# Swapping side chains on a minibinder for N-terminal asparagine amidase

At the centre of our site sits a glutamate, a negative charge on a strand that continues with phenylalanine, alanine and valine. It belongs to an N-terminal asparagine amidase from Lepeophtheirus salmonis, possibly just one domain of it. Every structure here is predicted, and every verdict on binding comes from those models, with nothing measured.

Here is the target: MVLLVNGTLIESVTDPEDLLRSYSRFRDHVQDFLSQKEHKVVECDGCIFVSQNEFAVTRNSTYEKHKIRYLGSDYATTCVIFVAFSDEKIGLAHLDSGDTSALRSLINKIGSSSLTIDIVGGFLDTRDTSKQILCTILNGLIQFPESFHLRTPCFGEFNTLIKKGIPWPKVYGVAIDIQSREIFPANFIFAGPGKF

And here is our starting minibinder, 91 residues long: GFYWEPWLKNPQDPASRREMVAAIRRVLAALLRGSGVDVDELVRQLLERQGPIPKAPEVRVILDFDKDDDGRVERALLRIVPADAPDEDDQ

The binder's first strand pairs with target N53, F55 and V57, while binder W4 and R26 reach that glutamate, E54. We compare each candidate with the parent sequence, meaning the best design so far.

## V43→I

We begin with V43→I, and predicted binding is stronger. This position in the binder's second helix has no steady contact with the target as either valine or isoleucine. Binder R26 gains a hydrogen bond to target S51, so the extra carbon may adjust the binder's own packing, but that is an inference. The swap is carried forward.

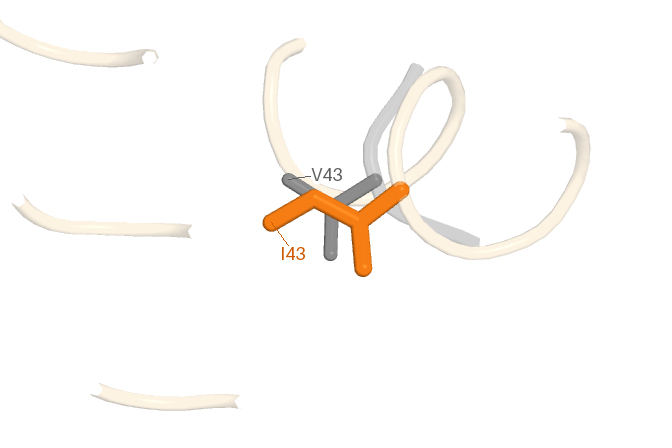
V43→I has no target residue near enough to draw; close-ups show the old side chain in gray, the new in orange and any target residues in blue. Dashes in these pictures mark polar contacts in a single prediction; the description keeps to bonds found in a majority of the models.

## P6→R

P6→R, in the first strand, is expected to give a stronger binder. Proline rests against target E54, and arginine keeps that contact while adding a salt bridge. Elsewhere, binder R33 gains a hydrogen bond to the backbone of target C44, and binder F2 leaves target A56 and T58.

We can imagine two reasons for the gain: arginine complements the glutamate's charge, and removing proline relieves a backbone poorly suited to a strand. R6 joins the parent sequence.

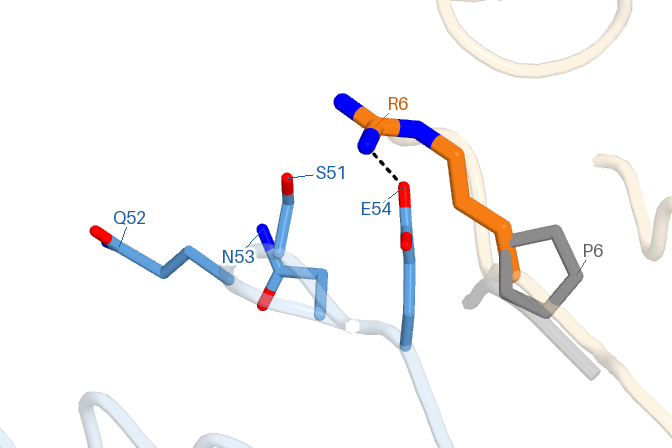
P6→R is shown beside target S51, Q52, N53 and E54.

## F2→M

With F2→M, the candidate is predicted to bind worse. Near the start of the strand, the phenylalanine lies against target H66, whereas methionine meets target I48. Both side chains are hydrophobic, so perhaps this patch prefers a broad, rigid ring to a flexible chain. We keep F2.

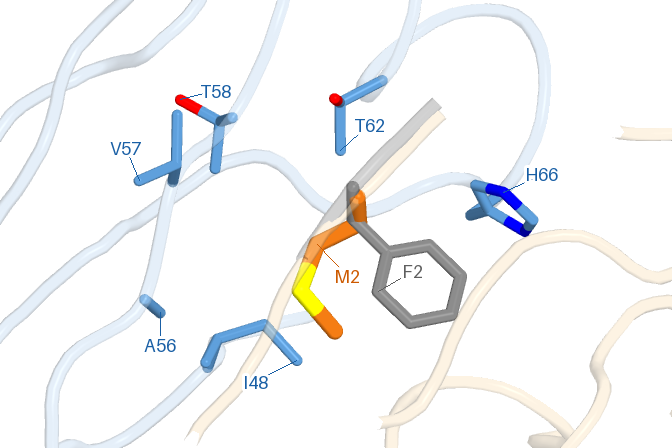
F2→M appears among target I48, A56, T58 and H66.

## E5→M

E5→M leaves predicted binding about the same. Either residue pairs its backbone with target F55 and leans against it, and methionine also reaches target S105. Other contacts come and go. The backbone pairing may be what counts at this strand position, and E5 stays.

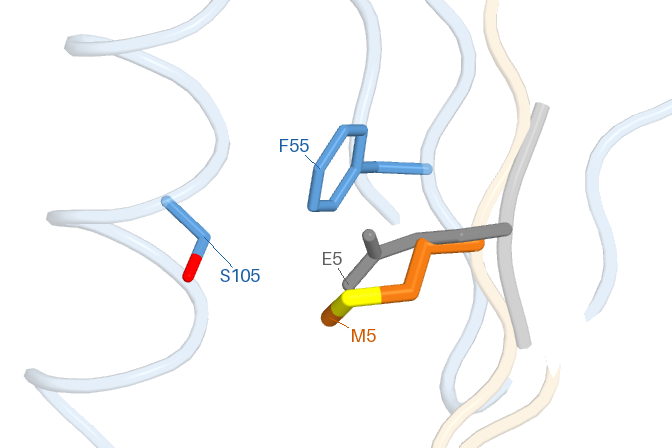
E5→M is drawn with target F55 and S105.

## Y3→F

Y3→F comes out behind in the prediction. Both rings sit against target F55 and K109, and both residues keep the strand's backbone hydrogen bond to target V57. Farther away, binder L31 loses touch with target I68.

The local contacts don't explain the result, though tyrosine's hydroxyl could plausibly suit the polar surroundings of a lysine. The parent sequence retains Y3.

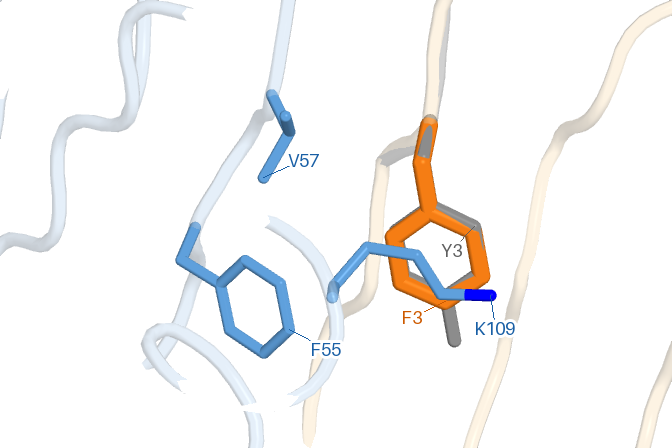
Y3→F is seen against target F55, V57 and K109.

## D70→S

The candidate with D70→S is predicted to bind better. Neither side chain in this binder loop holds a contact with the target. Along the first strand, binder F2 regains target A56 and binder W7 settles against target S101 and A102, while some other contacts disappear.

Removing a charge from an aspartate-rich loop might ease repulsion within the binder, but the contacts offer no direct explanation. We carry S70 forward.

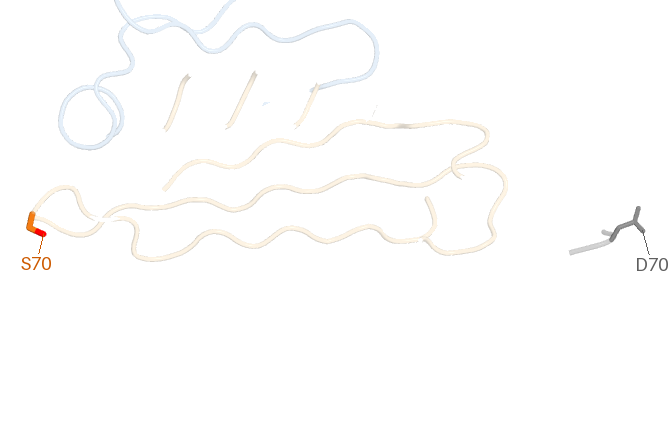
D70→S is shown with the old binder laid onto the new pose and no target residue close enough to draw.

## W7→V

W7→V finishes about level in the prediction. Valine preserves the strand's backbone hydrogen bond to target N53 but gives up tryptophan's contacts with S101 and A102 on a target helix. Meanwhile, binder D66 replaces binder D69 in a salt bridge to target K65. The large ring seems dispensable, but with no gain the swap is set aside.

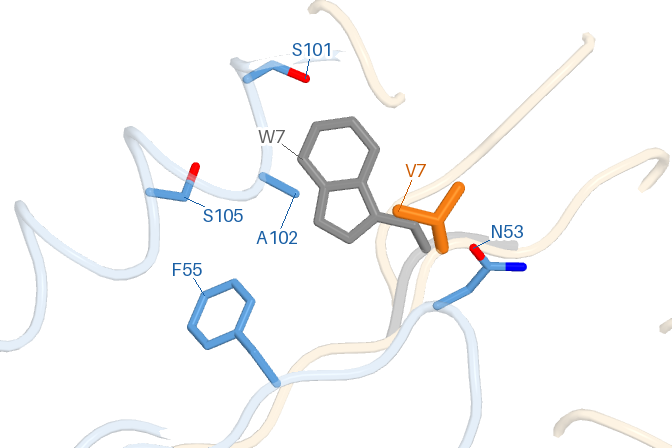
W7→V is pictured near target N53, S101 and A102.

## W7→R + V73→I

Together, W7→R + V73→I come out ahead in the prediction. Arginine keeps the backbone bond to target N53, still lies along target S101 and A102, and adds a hydrogen bond to S101. Binder position 73, in a loop, makes no lasting target contact before or after. Binder D87 also gains a hydrogen bond to target S105.

A long side chain with a polar tip looks suited to this serine-bearing helix, but we cannot divide the credit between the swaps. Both enter the parent sequence.

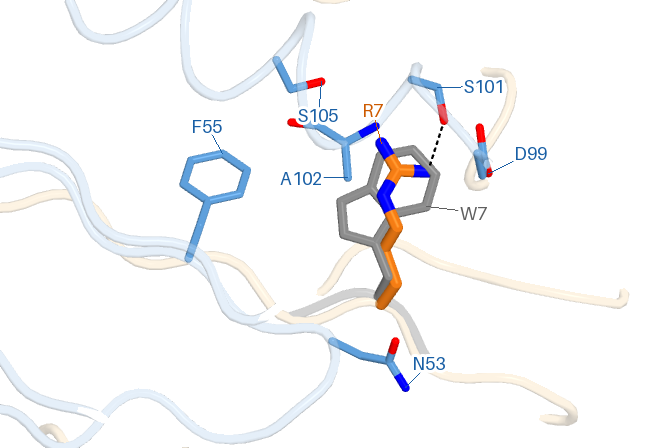
W7→R is displayed with target N53, D99, S101, A102 and S105.

## D69→Q

After D69→Q, predicted binding is essentially unchanged. Aspartate in this binder loop only grazes target K65, and glutamine does the same. With no salt bridge left here to lose, the charge appears to matter little. D69 remains.

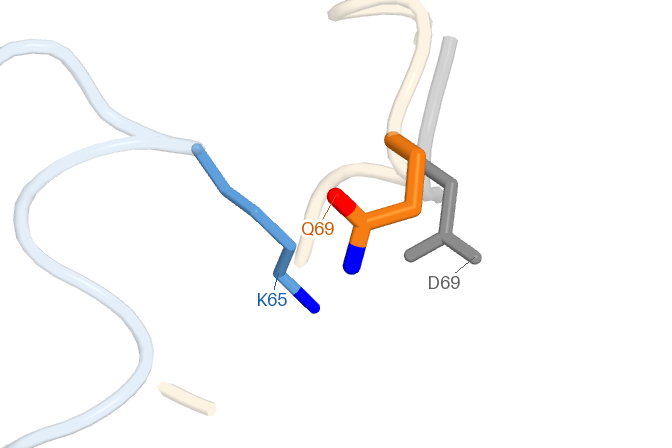
D69→Q is shown next to target K65.

## W4→I

W4→I is expected to bind about as well as the parent sequence. Tryptophan, in the first strand, touches target E54 and hydrogen-bonds to it. Isoleucine cannot make that bond and contacts target A56 instead, while binder R26 loses its bond to the backbone of target F49. New hydrophobic contact may offset the polar losses. We stay with W4.

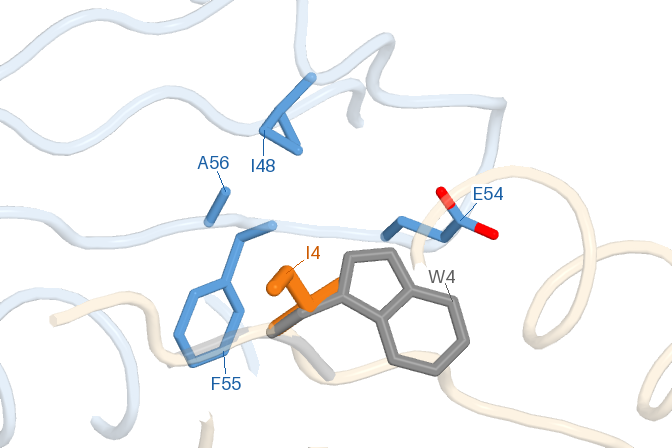
W4→I appears alongside target I48, E54, F55 and A56.

## G1→S

G1→S makes little difference to predicted binding. At the binder's N-terminus, glycine forms a backbone hydrogen bond with target R59, whereas serine merely brushes target V57, T58, R59 and T62. The very end of the pairing seems to contribute little, and G1 is retained.

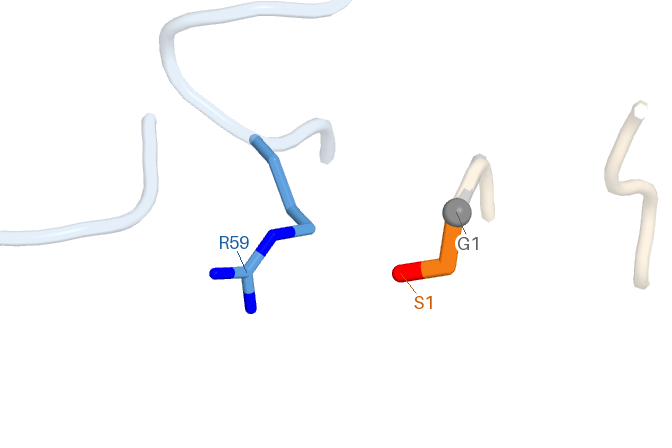
G1→S is drawn beside target R59.

## Y3→W

With Y3→W, the prediction is roughly a tie. Tryptophan takes over tyrosine's contacts with target F55 and K109 and keeps the backbone bond to target V57.

Recall that phenylalanine made those same contacts and fell behind. Tyrosine and tryptophan both carry a hydrogen-bond donor on an aromatic ring, which suggests a preference for some polarity, although neither shows a side-chain hydrogen bond to the target. Y3 stays.

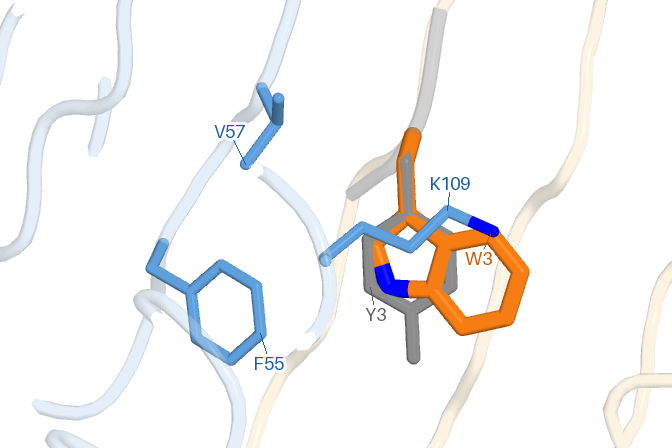
Y3→W is viewed with target F55, V57 and K109.

## R6→Q

R6→Q is predicted to bind much as the parent sequence does. Glutamine still rests on target E54 but loses the salt bridge, and binder R7 picks up a hydrogen bond to target S105.

This sharpens our reading of P6→R. If a neutral residue serves equally well, the earlier gain may owe more to removing proline than to adding charge, though the new bond could also be compensating. We keep R6.

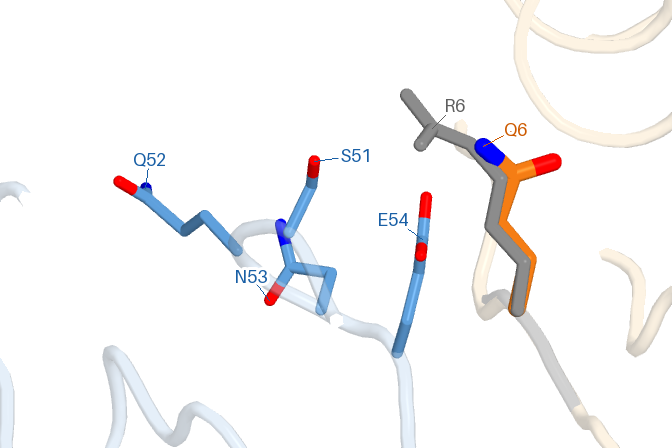
R6→Q is pictured with target S51, Q52, N53 and E54.

## F2→L + L31→D

For F2→L + L31→D, predicted binding is far weaker. On the binder's strand, leucine keeps phenylalanine's contact with target I48 but loses target A56. On its first helix, L31 had nestled against target I48 and H66, and aspartate meets target I68 instead. Binder R26 and R33 lose contacts too.

Shrinking one hydrophobic side chain and putting a charge beside isoleucines could both be costly, and this candidate cannot separate them. Neither swap is kept.

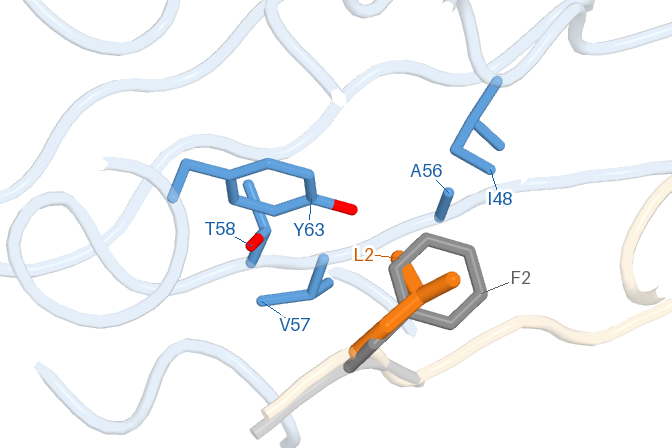
F2→L is shown among target I48, A56, V57, T58 and Y63.

## Y3→M + R60→T

Y3→M + R60→T is expected to be a much weaker binder. Methionine holds on to target K109 and the backbone of V57 but loses target F55. In the binder's second strand, arginine had only skimmed target S105, and threonine has no steady contact. The pose shifts, and binder R7 no longer lies against target S101.

The result fits a need for a ring at binder position 3, but the other swap may share the blame. Both are dropped.

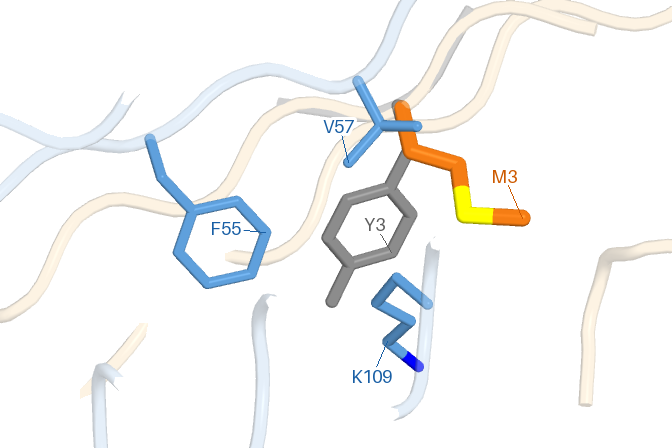
Y3→M appears with target F55, V57 and K109.

## D89→K

D89→K leaves the prediction about where it was. Aspartate in the binder's tail forms a salt bridge with target K109, while lysine finds no stable partner on the target. That bridge seems to be worth little, perhaps because the tail is mobile and exposed to water. The parent sequence keeps D89.

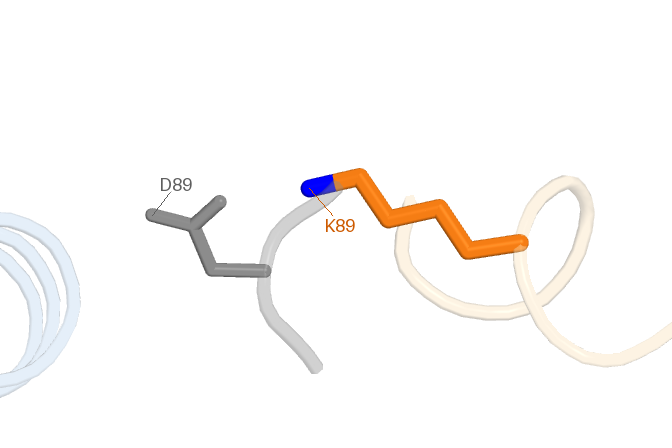
D89→K is shown with the old binder overlaid on the new pose and no target residue within drawing range.

## L31→F

L31→F is predicted to bind worse. The ring keeps leucine's contacts with target I48 and H66 and extends to target I68, but binder F65 loses its contact with H66. The bulkier side chain may crowd that neighbour out, so touching more of the target need not help. L31 stays.

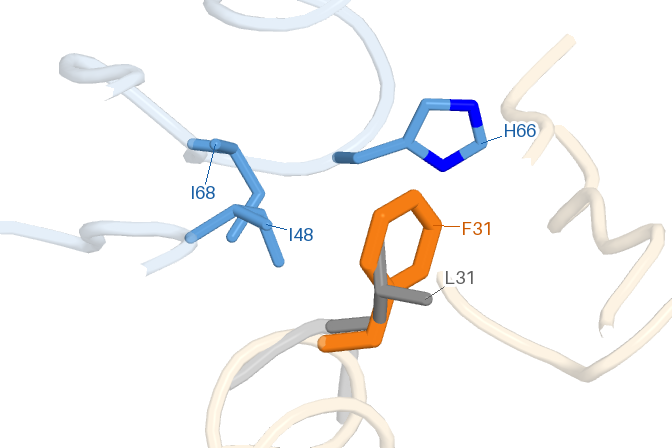
L31→F is drawn against target I48, H66 and I68.

## P6→R + W7→R + V43→I + D70→S + V73→I

Our best design carries these five swaps. It is predicted to bind far better than the start, and its interface is modelled with confidence.

Here is its sequence: GFYWERRLKNPQDPASRREMVAAIRRVLAALLRGSGVDVDELIRQLLERQGPIPKAPEVRVILDFDKDDSGRIERALLRIVPADAPDEDDQ

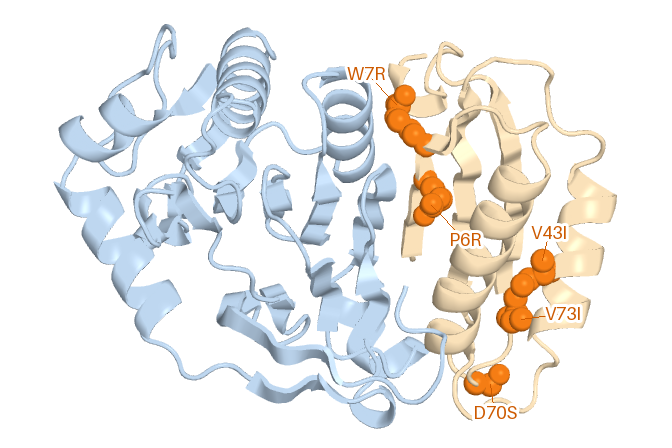
The whole complex shows the target in pale blue and the binder in pale orange, with side chains that differ from the start as orange spheres.

So what does this target want? The predictions favor a binder strand paired with target N53, F55 and V57. Along it, they favor phenylalanine at position 2 near target I48 and A56, tyrosine or tryptophan at 3 against target F55 and K109, and arginine or glutamine at 6 beside target E54. Positions 1, 4, 5 and 7 tolerate alternatives, and arginine at 7 is favored in company with isoleucine at 73.

Off the strand, the favored design holds binder R26 against target E54, although no swap tests it, and leucine at 31 against target I48 and H66. Binder I43 and S70 appear to help indirectly.

The predictions argue against proline at binder position 6, methionine at 2, and phenylalanine at 3 or 31. They argue most strongly against the paired swaps that remove a strand ring along with either L31 or R60. Overall, they favor preserving the strand pairing and its fitted hydrophobic contacts ahead of collecting salt bridges.